# Editing a helical minibinder against a TIGR02449 family protein

The starting design was a 93-residue minibinder whose two helices lay along a helical stretch of its target, a TIGR02449 family protein from a Gammaproteobacteria bacterium.

Target: MKEEDSIDKLEGRILELIGICETISKDNELLKNDQKLLRQEFMAQREKNKMAREKIEQILAKLDSIQS

Starting design: SSSGLSKAERKIIRILMKKRRKGRKARKAVAAMFRRINERVEELEEEEEMSAEELAEEAIEILQLMDSAQNLAAEVIRVTERNIRLLERVLSQ

Co-folded model of the target and the binder:
Amino acid sequence: MKEEDSIDKLEGRILELIGICETISKDNELLKNDQKLLRQEFMAQREKNKMAREKIEQILAKLDSIQS
Amino acid sequence: SSSGLSKAERKIIRILMKKRRKGRKARKAVAAMFRRINERVEELEEEEEMSAEELAEEAIEILQLMDSAQNLAAEVIRVTERNIRLLERVLSQ
């Protein structure tokens, strides 16, 4: 009885730890995917910003030439 | 080893998971900022009735938003990479 209760408690703790590890591992994989997507979006946006900045600077230069 | 996680280790993991949730919100905010920048650039390019002063003010605001969004995105990327490595170290015990 007492020895069986101790084995049951150990088994319960092991199952809890397995569940915690699975949850952590799953969440870490989700974070890796999110990181990959963010890096892709960051690089794409940097290129869009580069092109937009050139256009915006042309607009500003035109405005300056009007005021001179 | 994987023989057991102490009470302290479980608490640390909960804190890390909460930080990850905050990180996901930050990534969504970055994406929203990028979308807003693109919308404002498109609107600026299509605008024909704006005064010179209004055009210059909007252009400057867009440039400032671009810098702010890129800086935030870089910080979020750096923090996320650190969190991934930290959790991998915890799991390797």
């Amino acid at each position: 009885m007492k020895e069986e209760d101790s084995i049951d408690k150990l088994e319960g703790r092991i199952l809890e730890l397995i569940g915690i590890c699975e949850t952590i591992s799953k969440d870490n994989e989700l974070l890796k995917n999110d990181q990959k997507l963010l890096r892709q979006e960051f690089m794409a946006q940097r290129e869009k910003n580069k092109m937009a900045r050139e256009k915006i600077e042309q607009i500003l230069a035109k405005l300056d030439s009007i005021q001179s | 080893s994987s023989s057991g996680l102490s009470k302290a280790e479980r608490k640390i993991i909960r804190i890390l998971m909460k930080k990850r949730r905050k990180g996901r919100k930050a990534r969504k905010a970055v994406a929203a900022m990028f979308r807003r920048i693109n919308e404002r650039v498109e609107e600026l390019e299509e605008e024909e009735e704006m005064s010179a002063e209004e055009l210059a003010e909007e252009a400057i605001e867009i440039l400032q938003l671009m810098d702010s969004a890129q800086n935030l995105a870089a910080e979020v990327i750096r923090v996320t990479e650190r969190n991934i490595r930290l959790l991998e170290r915890v799991l390797s015990q």

The binder met hydrophobic target residues, including Ile24, Leu31, Leu38, Phe42 and Ile56, and formed salt bridges alongside them. All structures and changes in binding described here were computed, not measured.

Each step was compared with the parent sequence, the best design up to that point. Residues belong to the binder unless assigned to the target.

## Step 1

R20K + V30W was predicted to bind far worse. In helix 1, Arg20 had lain against target Leu31 and formed a salt bridge with target Asp27, while Val30 grazed target Leu38. Lysine kept the charge with less reach, and tryptophan added bulk, but no reliable complex emerged to show which mattered.

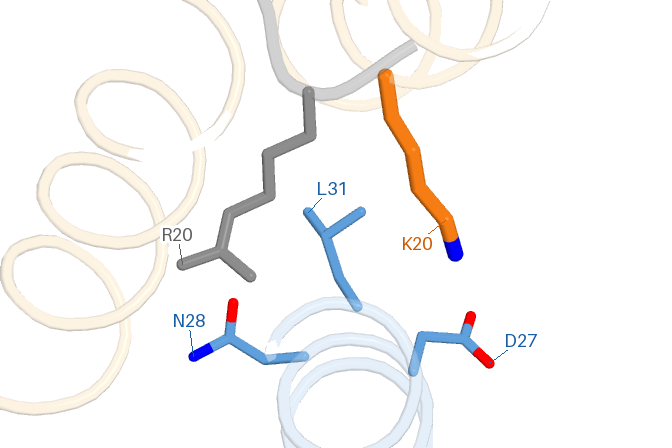
R20K near target Asp27, Asn28 and Leu31, with the old side chain gray, the new one orange and target residues blue. Dashes in these pictures mark polar contacts in a single prediction; the description keeps to bonds found in a majority of the models.

## Step 2

Q70E + I77M + T80M left predicted affinity essentially unchanged. In helix 2, Glu70 added a hydrogen bond to target Asn49 and a salt bridge to target Arg53, and Met80 reached target Asp34. Position 77 lost its backbone hydrogen bond to target Gln35, and Glu81 its bridge to target Arg39. Gains and losses may have cancelled.

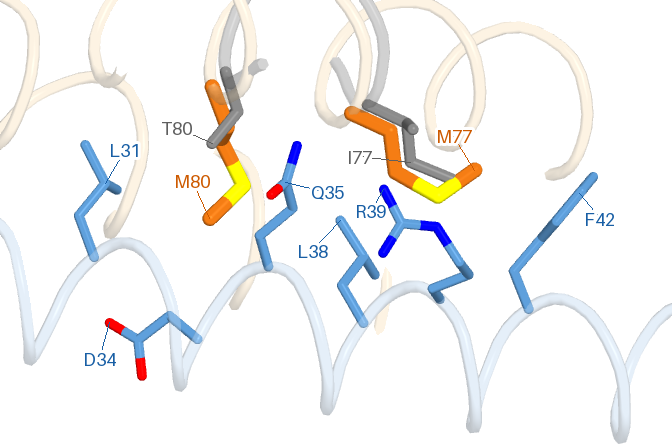
I77M and T80M with target Leu31, Asp34, Gln35, Leu38, Arg39 and Phe42.

## Step 3

For M66K + I84M, predicted affinity was much lower. Met66 had rested against target Asn49, and Ile84 against target Leu31, Lys32 and Gln35. The variant could not be placed reliably, though lysine near target Arg53 might have caused repulsion.

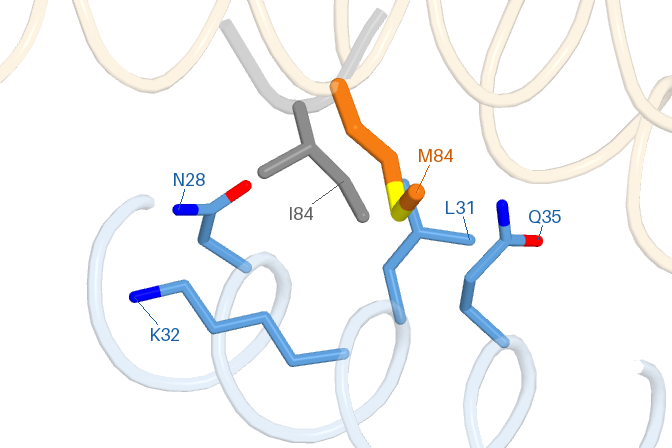
I84M laid onto the earlier design's pose, with target Asn28, Leu31, Lys32 and Gln35.

## Step 4

R24Q + L55G + E88D was expected to reduce affinity. Gln24 lost arginine's faint contact with target Asp27. Glycine, a poor helix former, gave up most of Leu55's packing against target Ile59 and Leu63. The shorter Asp88 traded a salt bridge with target Lys32 for a hydrogen bond to target Asn28.

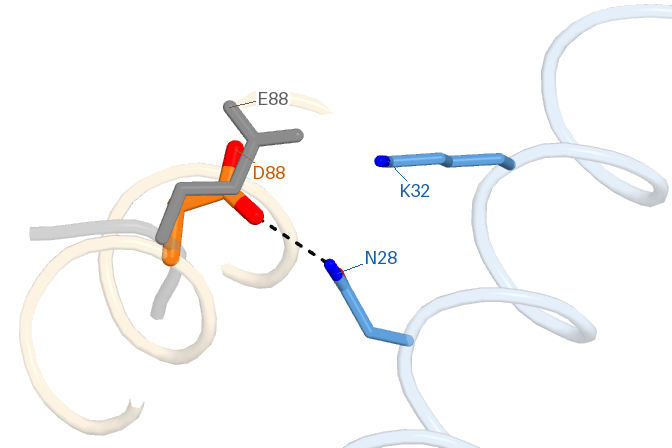
E88D with target Asn28 and Lys32.

## Step 5

R20H + R24E was predicted to bind much worse. Both arginines had been near target Asp27, with Arg20 forming the salt bridge. The binding mode became uncertain, but replacing positive charges with a mostly neutral histidine and an acid plausibly suited this acidic patch poorly.

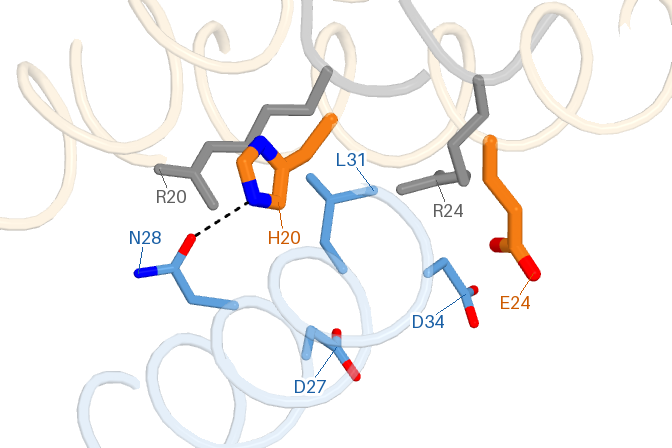
R20H and R24E with target Asp27, Asn28, Leu31 and Asp34.

## Step 6

Predicted affinity fell sharply with E45A + A52V + L55A. The edits removed Glu45's salt bridge to target Lys55, enlarged Ala52 beside target Leu63, and shortened the leucine covering target Ile59 and Leu63. Without a dependable model, their effects could not be separated.

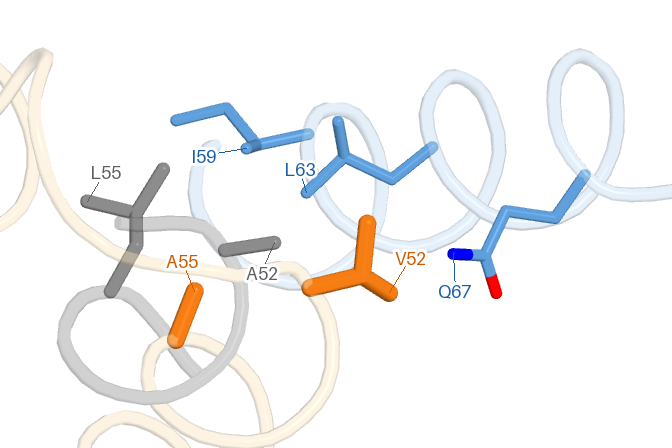
A52V and L55A with target Ile59, Leu63 and Gln67.

## Step 7

M17V + E88M was predicted to bind worse. The shorter Val17 lost methionine's contacts with target Ile24 and Asp27. Uncharged Met88 could not bridge to target Lys32 and only brushed target Asn28.

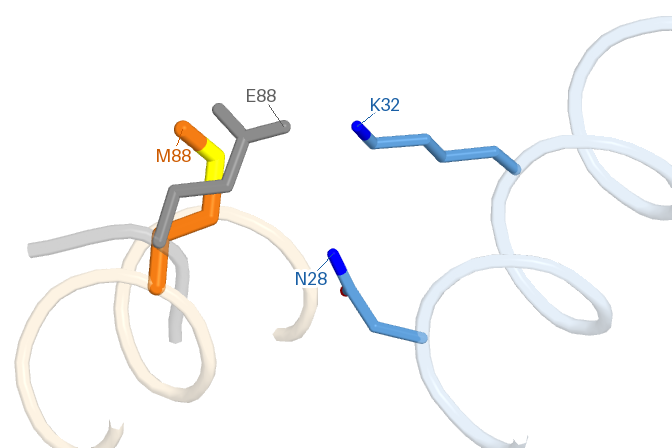
E88M with target Asn28 and Lys32.

## Step 8

L16A + T80M was expected to enhance affinity, and became the parent sequence. Met80 kept threonine's contacts with target Leu31 and Gln35 and extended to target Asp34 and Leu38. Leu16 had made no lasting contact, whereas Ala16 grazed target Asp27.

Arg20, Arg27 and Val30 also gained packing, suggesting that the smaller alanine let helix 1 settle closer. T80M had brought no net gain with other partners in step 2, so the credit belonged to the pair.

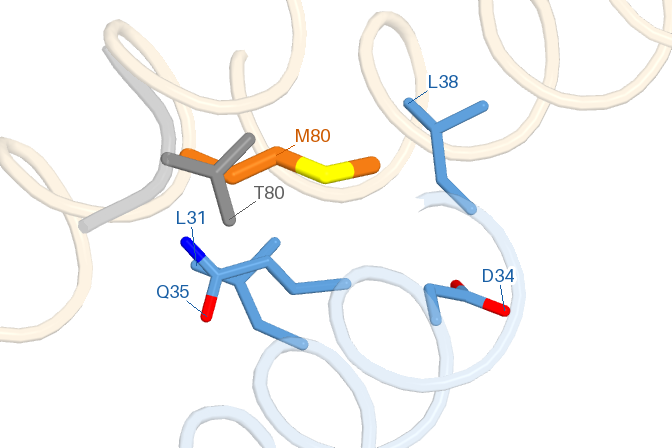
T80M with target Leu31, Asp34, Gln35 and Leu38.

## Step 9

With S3N + F34K + I77V, predicted affinity was far lower, and no trustworthy complex emerged. Loop residue Ser3 had been peripheral, but Phe34 had lain against target Glu41 and Gln45, and Ile77 against target Gln35, Leu38, Arg39 and Phe42. Losing the ring and shortening isoleucine may have weakened this central packing.

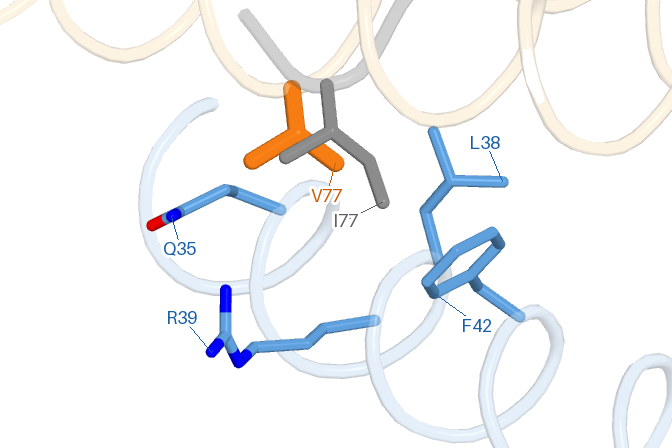
I77V with target Gln35, Leu38, Arg39 and Phe42.

## Step 10

R24Y + L44D was expected to reduce affinity greatly. Tyr24 only skimmed target Asp34, which arginine had lain against. Asp44 lost leucine's contacts with target Ile56 and Ile59, a hydrophobic surface ill suited to a charge. The packing that Arg20, Arg27 and Val30 had gained in step 8 also disappeared.

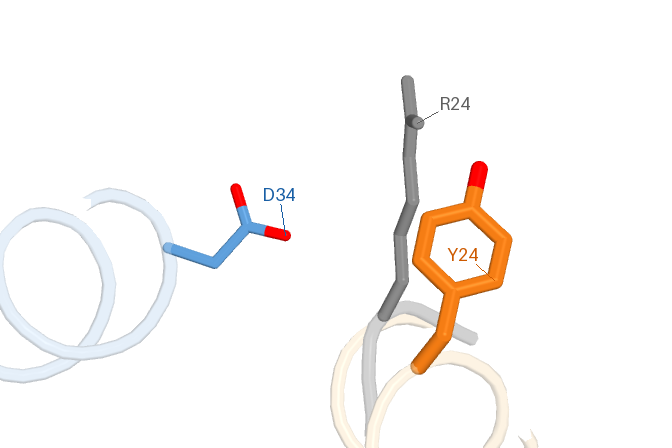
R24Y with target Asp34.

## Step 11

G4N + K11R + L63F was predicted to bind better and became the parent sequence. The larger Phe63 met target Arg53 and Ile56, as leucine had. Asn4 brushed target Glu16 instead of target Leu17, and position 11 still made no lasting contact.

Leu5 gained packing with target Glu16, and Ile12 and Ala16 with target Ile24, while Ala59, Ile62 and Met66 lost some. These mixed changes did not single out a cause.

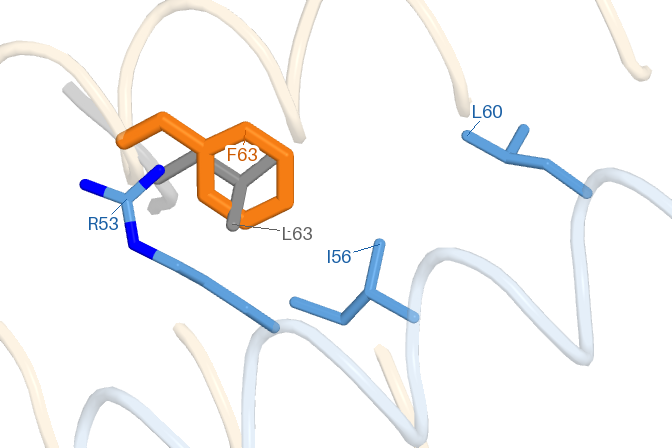
L63F with target Arg53, Ile56 and Leu60.

## Step 12

F34L + D67S + A74N gave much lower predicted affinity and an unresolved binding mode. The edits removed the ring lying against target Glu41, Phe42 and Gln45 and the acid paired with target Arg53, and put a polar group near target Phe42. Any of these could have contributed.

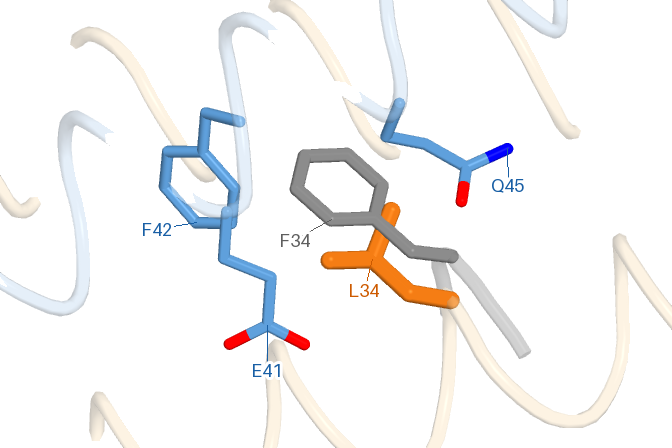
F34L with target Glu41, Phe42 and Gln45.

## Step 13

A31L + Q70E + I77L was predicted to bind about as well as the parent sequence, which was kept. Leu31 met target Glu41 more fully, and Glu70 exchanged contact with target Arg46 for a hydrogen bond to target Asn49. Leu77 preserved isoleucine's packing but lost the backbone hydrogen bond to target Gln35.

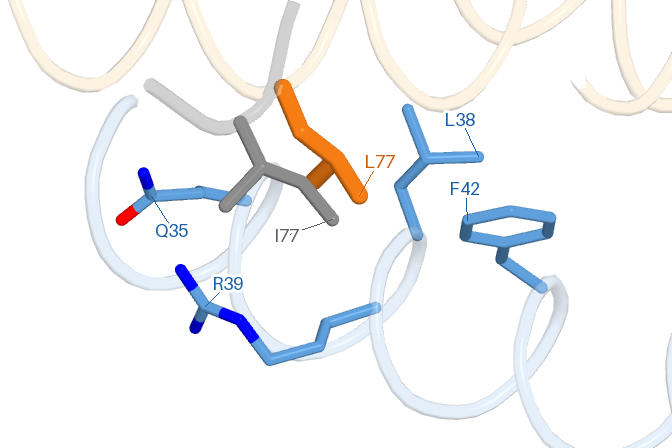
I77L with target Gln35, Leu38, Arg39 and Phe42.

## Step 14

N38E + L44A + I84L was expected to reduce affinity sharply. Asn38 had hydrogen-bonded to target Gln45, Leu44 had covered target Ile56, and Ile84 had fitted against target Leu31, Lys32 and Gln35. No reliable structure showed whether the new charge, lost bulk or altered branching was responsible.

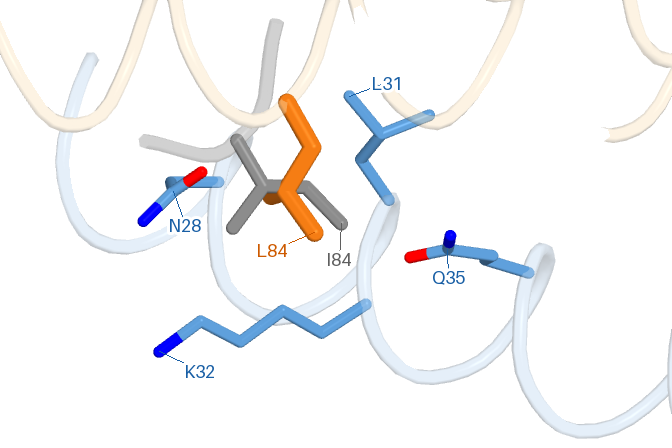
I84L with target Asn28, Leu31, Lys32 and Gln35.

## Step 15

Predicted affinity was far lower for M66L + L87V. Leu66 kept target Asn49 but lost methionine's reach to target Arg53, while Val87 still met target Asn28. Phe34 lost contact with target Phe42, and Leu5 with target Glu16. These modest changes did not fully explain so large a drop.

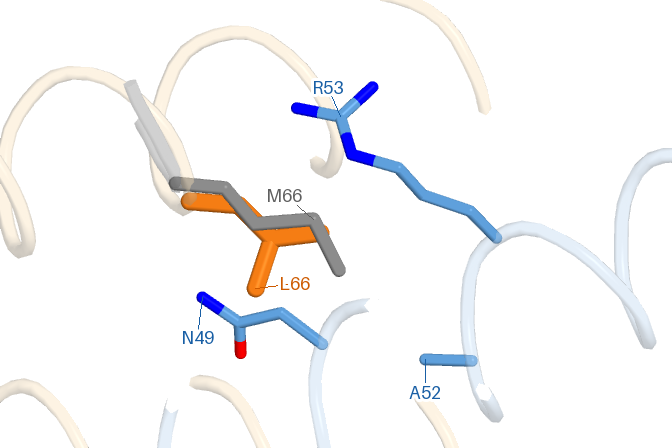
M66L with target Asn49, Ala52 and Arg53.

## Step 16

E9Q + I84S was predicted to bind worse. Gln9 removed a like-charge pairing with target Glu16 and stayed against target Ile20. Small, polar Ser84 replaced packing against target Leu31, Lys32 and Gln35 with a hydrogen bond to target Asn28, a loss that probably outweighed any electrostatic relief.

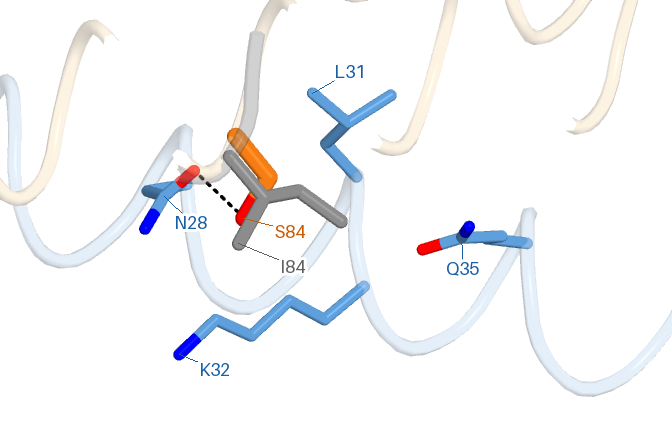
I84S with target Asn28, Leu31, Lys32 and Gln35.

## Step 17

S3P + I13L made no clear difference to predicted affinity and was not carried forward. Position 3 still had no lasting target contact. Leu13 kept target Ile20 and added target Thr23 and Ile24, showing that broader contact need not raise predicted affinity.

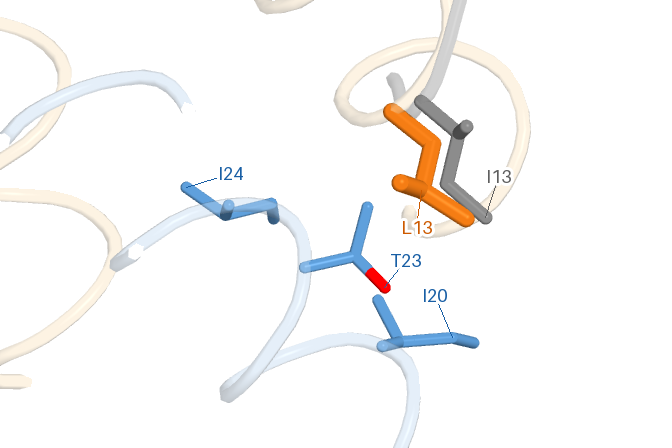
I13L with target Ile20, Thr23 and Ile24.

## What the predictions favored

The best design came from step 11. It carried G4N + K11R + L16A + L63F + T80M and was predicted to bind far better than the start.

Final design: SSSNLSKAERRIIRIAMKKRRKGRKARKAVAAMFRRINERVEELEEEEEMSAEELAEEAIEIFQLMDSAQNLAAEVIRVMERNIRLLERVLSQ

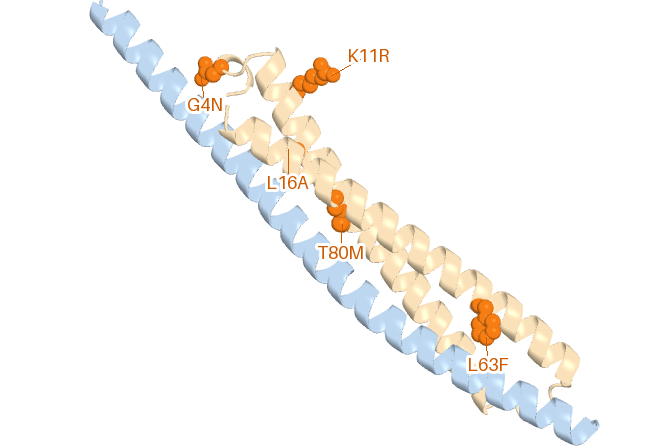
The final complex, with the target pale blue, the binder pale orange and side chains differing from the start as orange spheres.

Because edits came in groups, individual preferences remained inferences. The predictions favored substantial nonpolar side chains along the target helix: Phe34 and isoleucine, or a similarly sized residue, at 77 around target Phe42; Met80 and Ile84 around target Leu31; Leu44 and Phe63 at target Ile56; and Leu55 near target Leu60. They also favored flexible Met66 beside target Arg53 and a small alanine at 16.

Along the flanks, they favored complementary charges: Arg20, Arg24 and Arg27 facing target Asp27 and Asp34, and Asp67, Glu81 and Glu88 facing target Arg53, Arg39 and Lys32, respectively. They argued against shrinking or charging the nonpolar anchors and against giving up those salt bridges for a lone hydrogen bond or a glancing contact.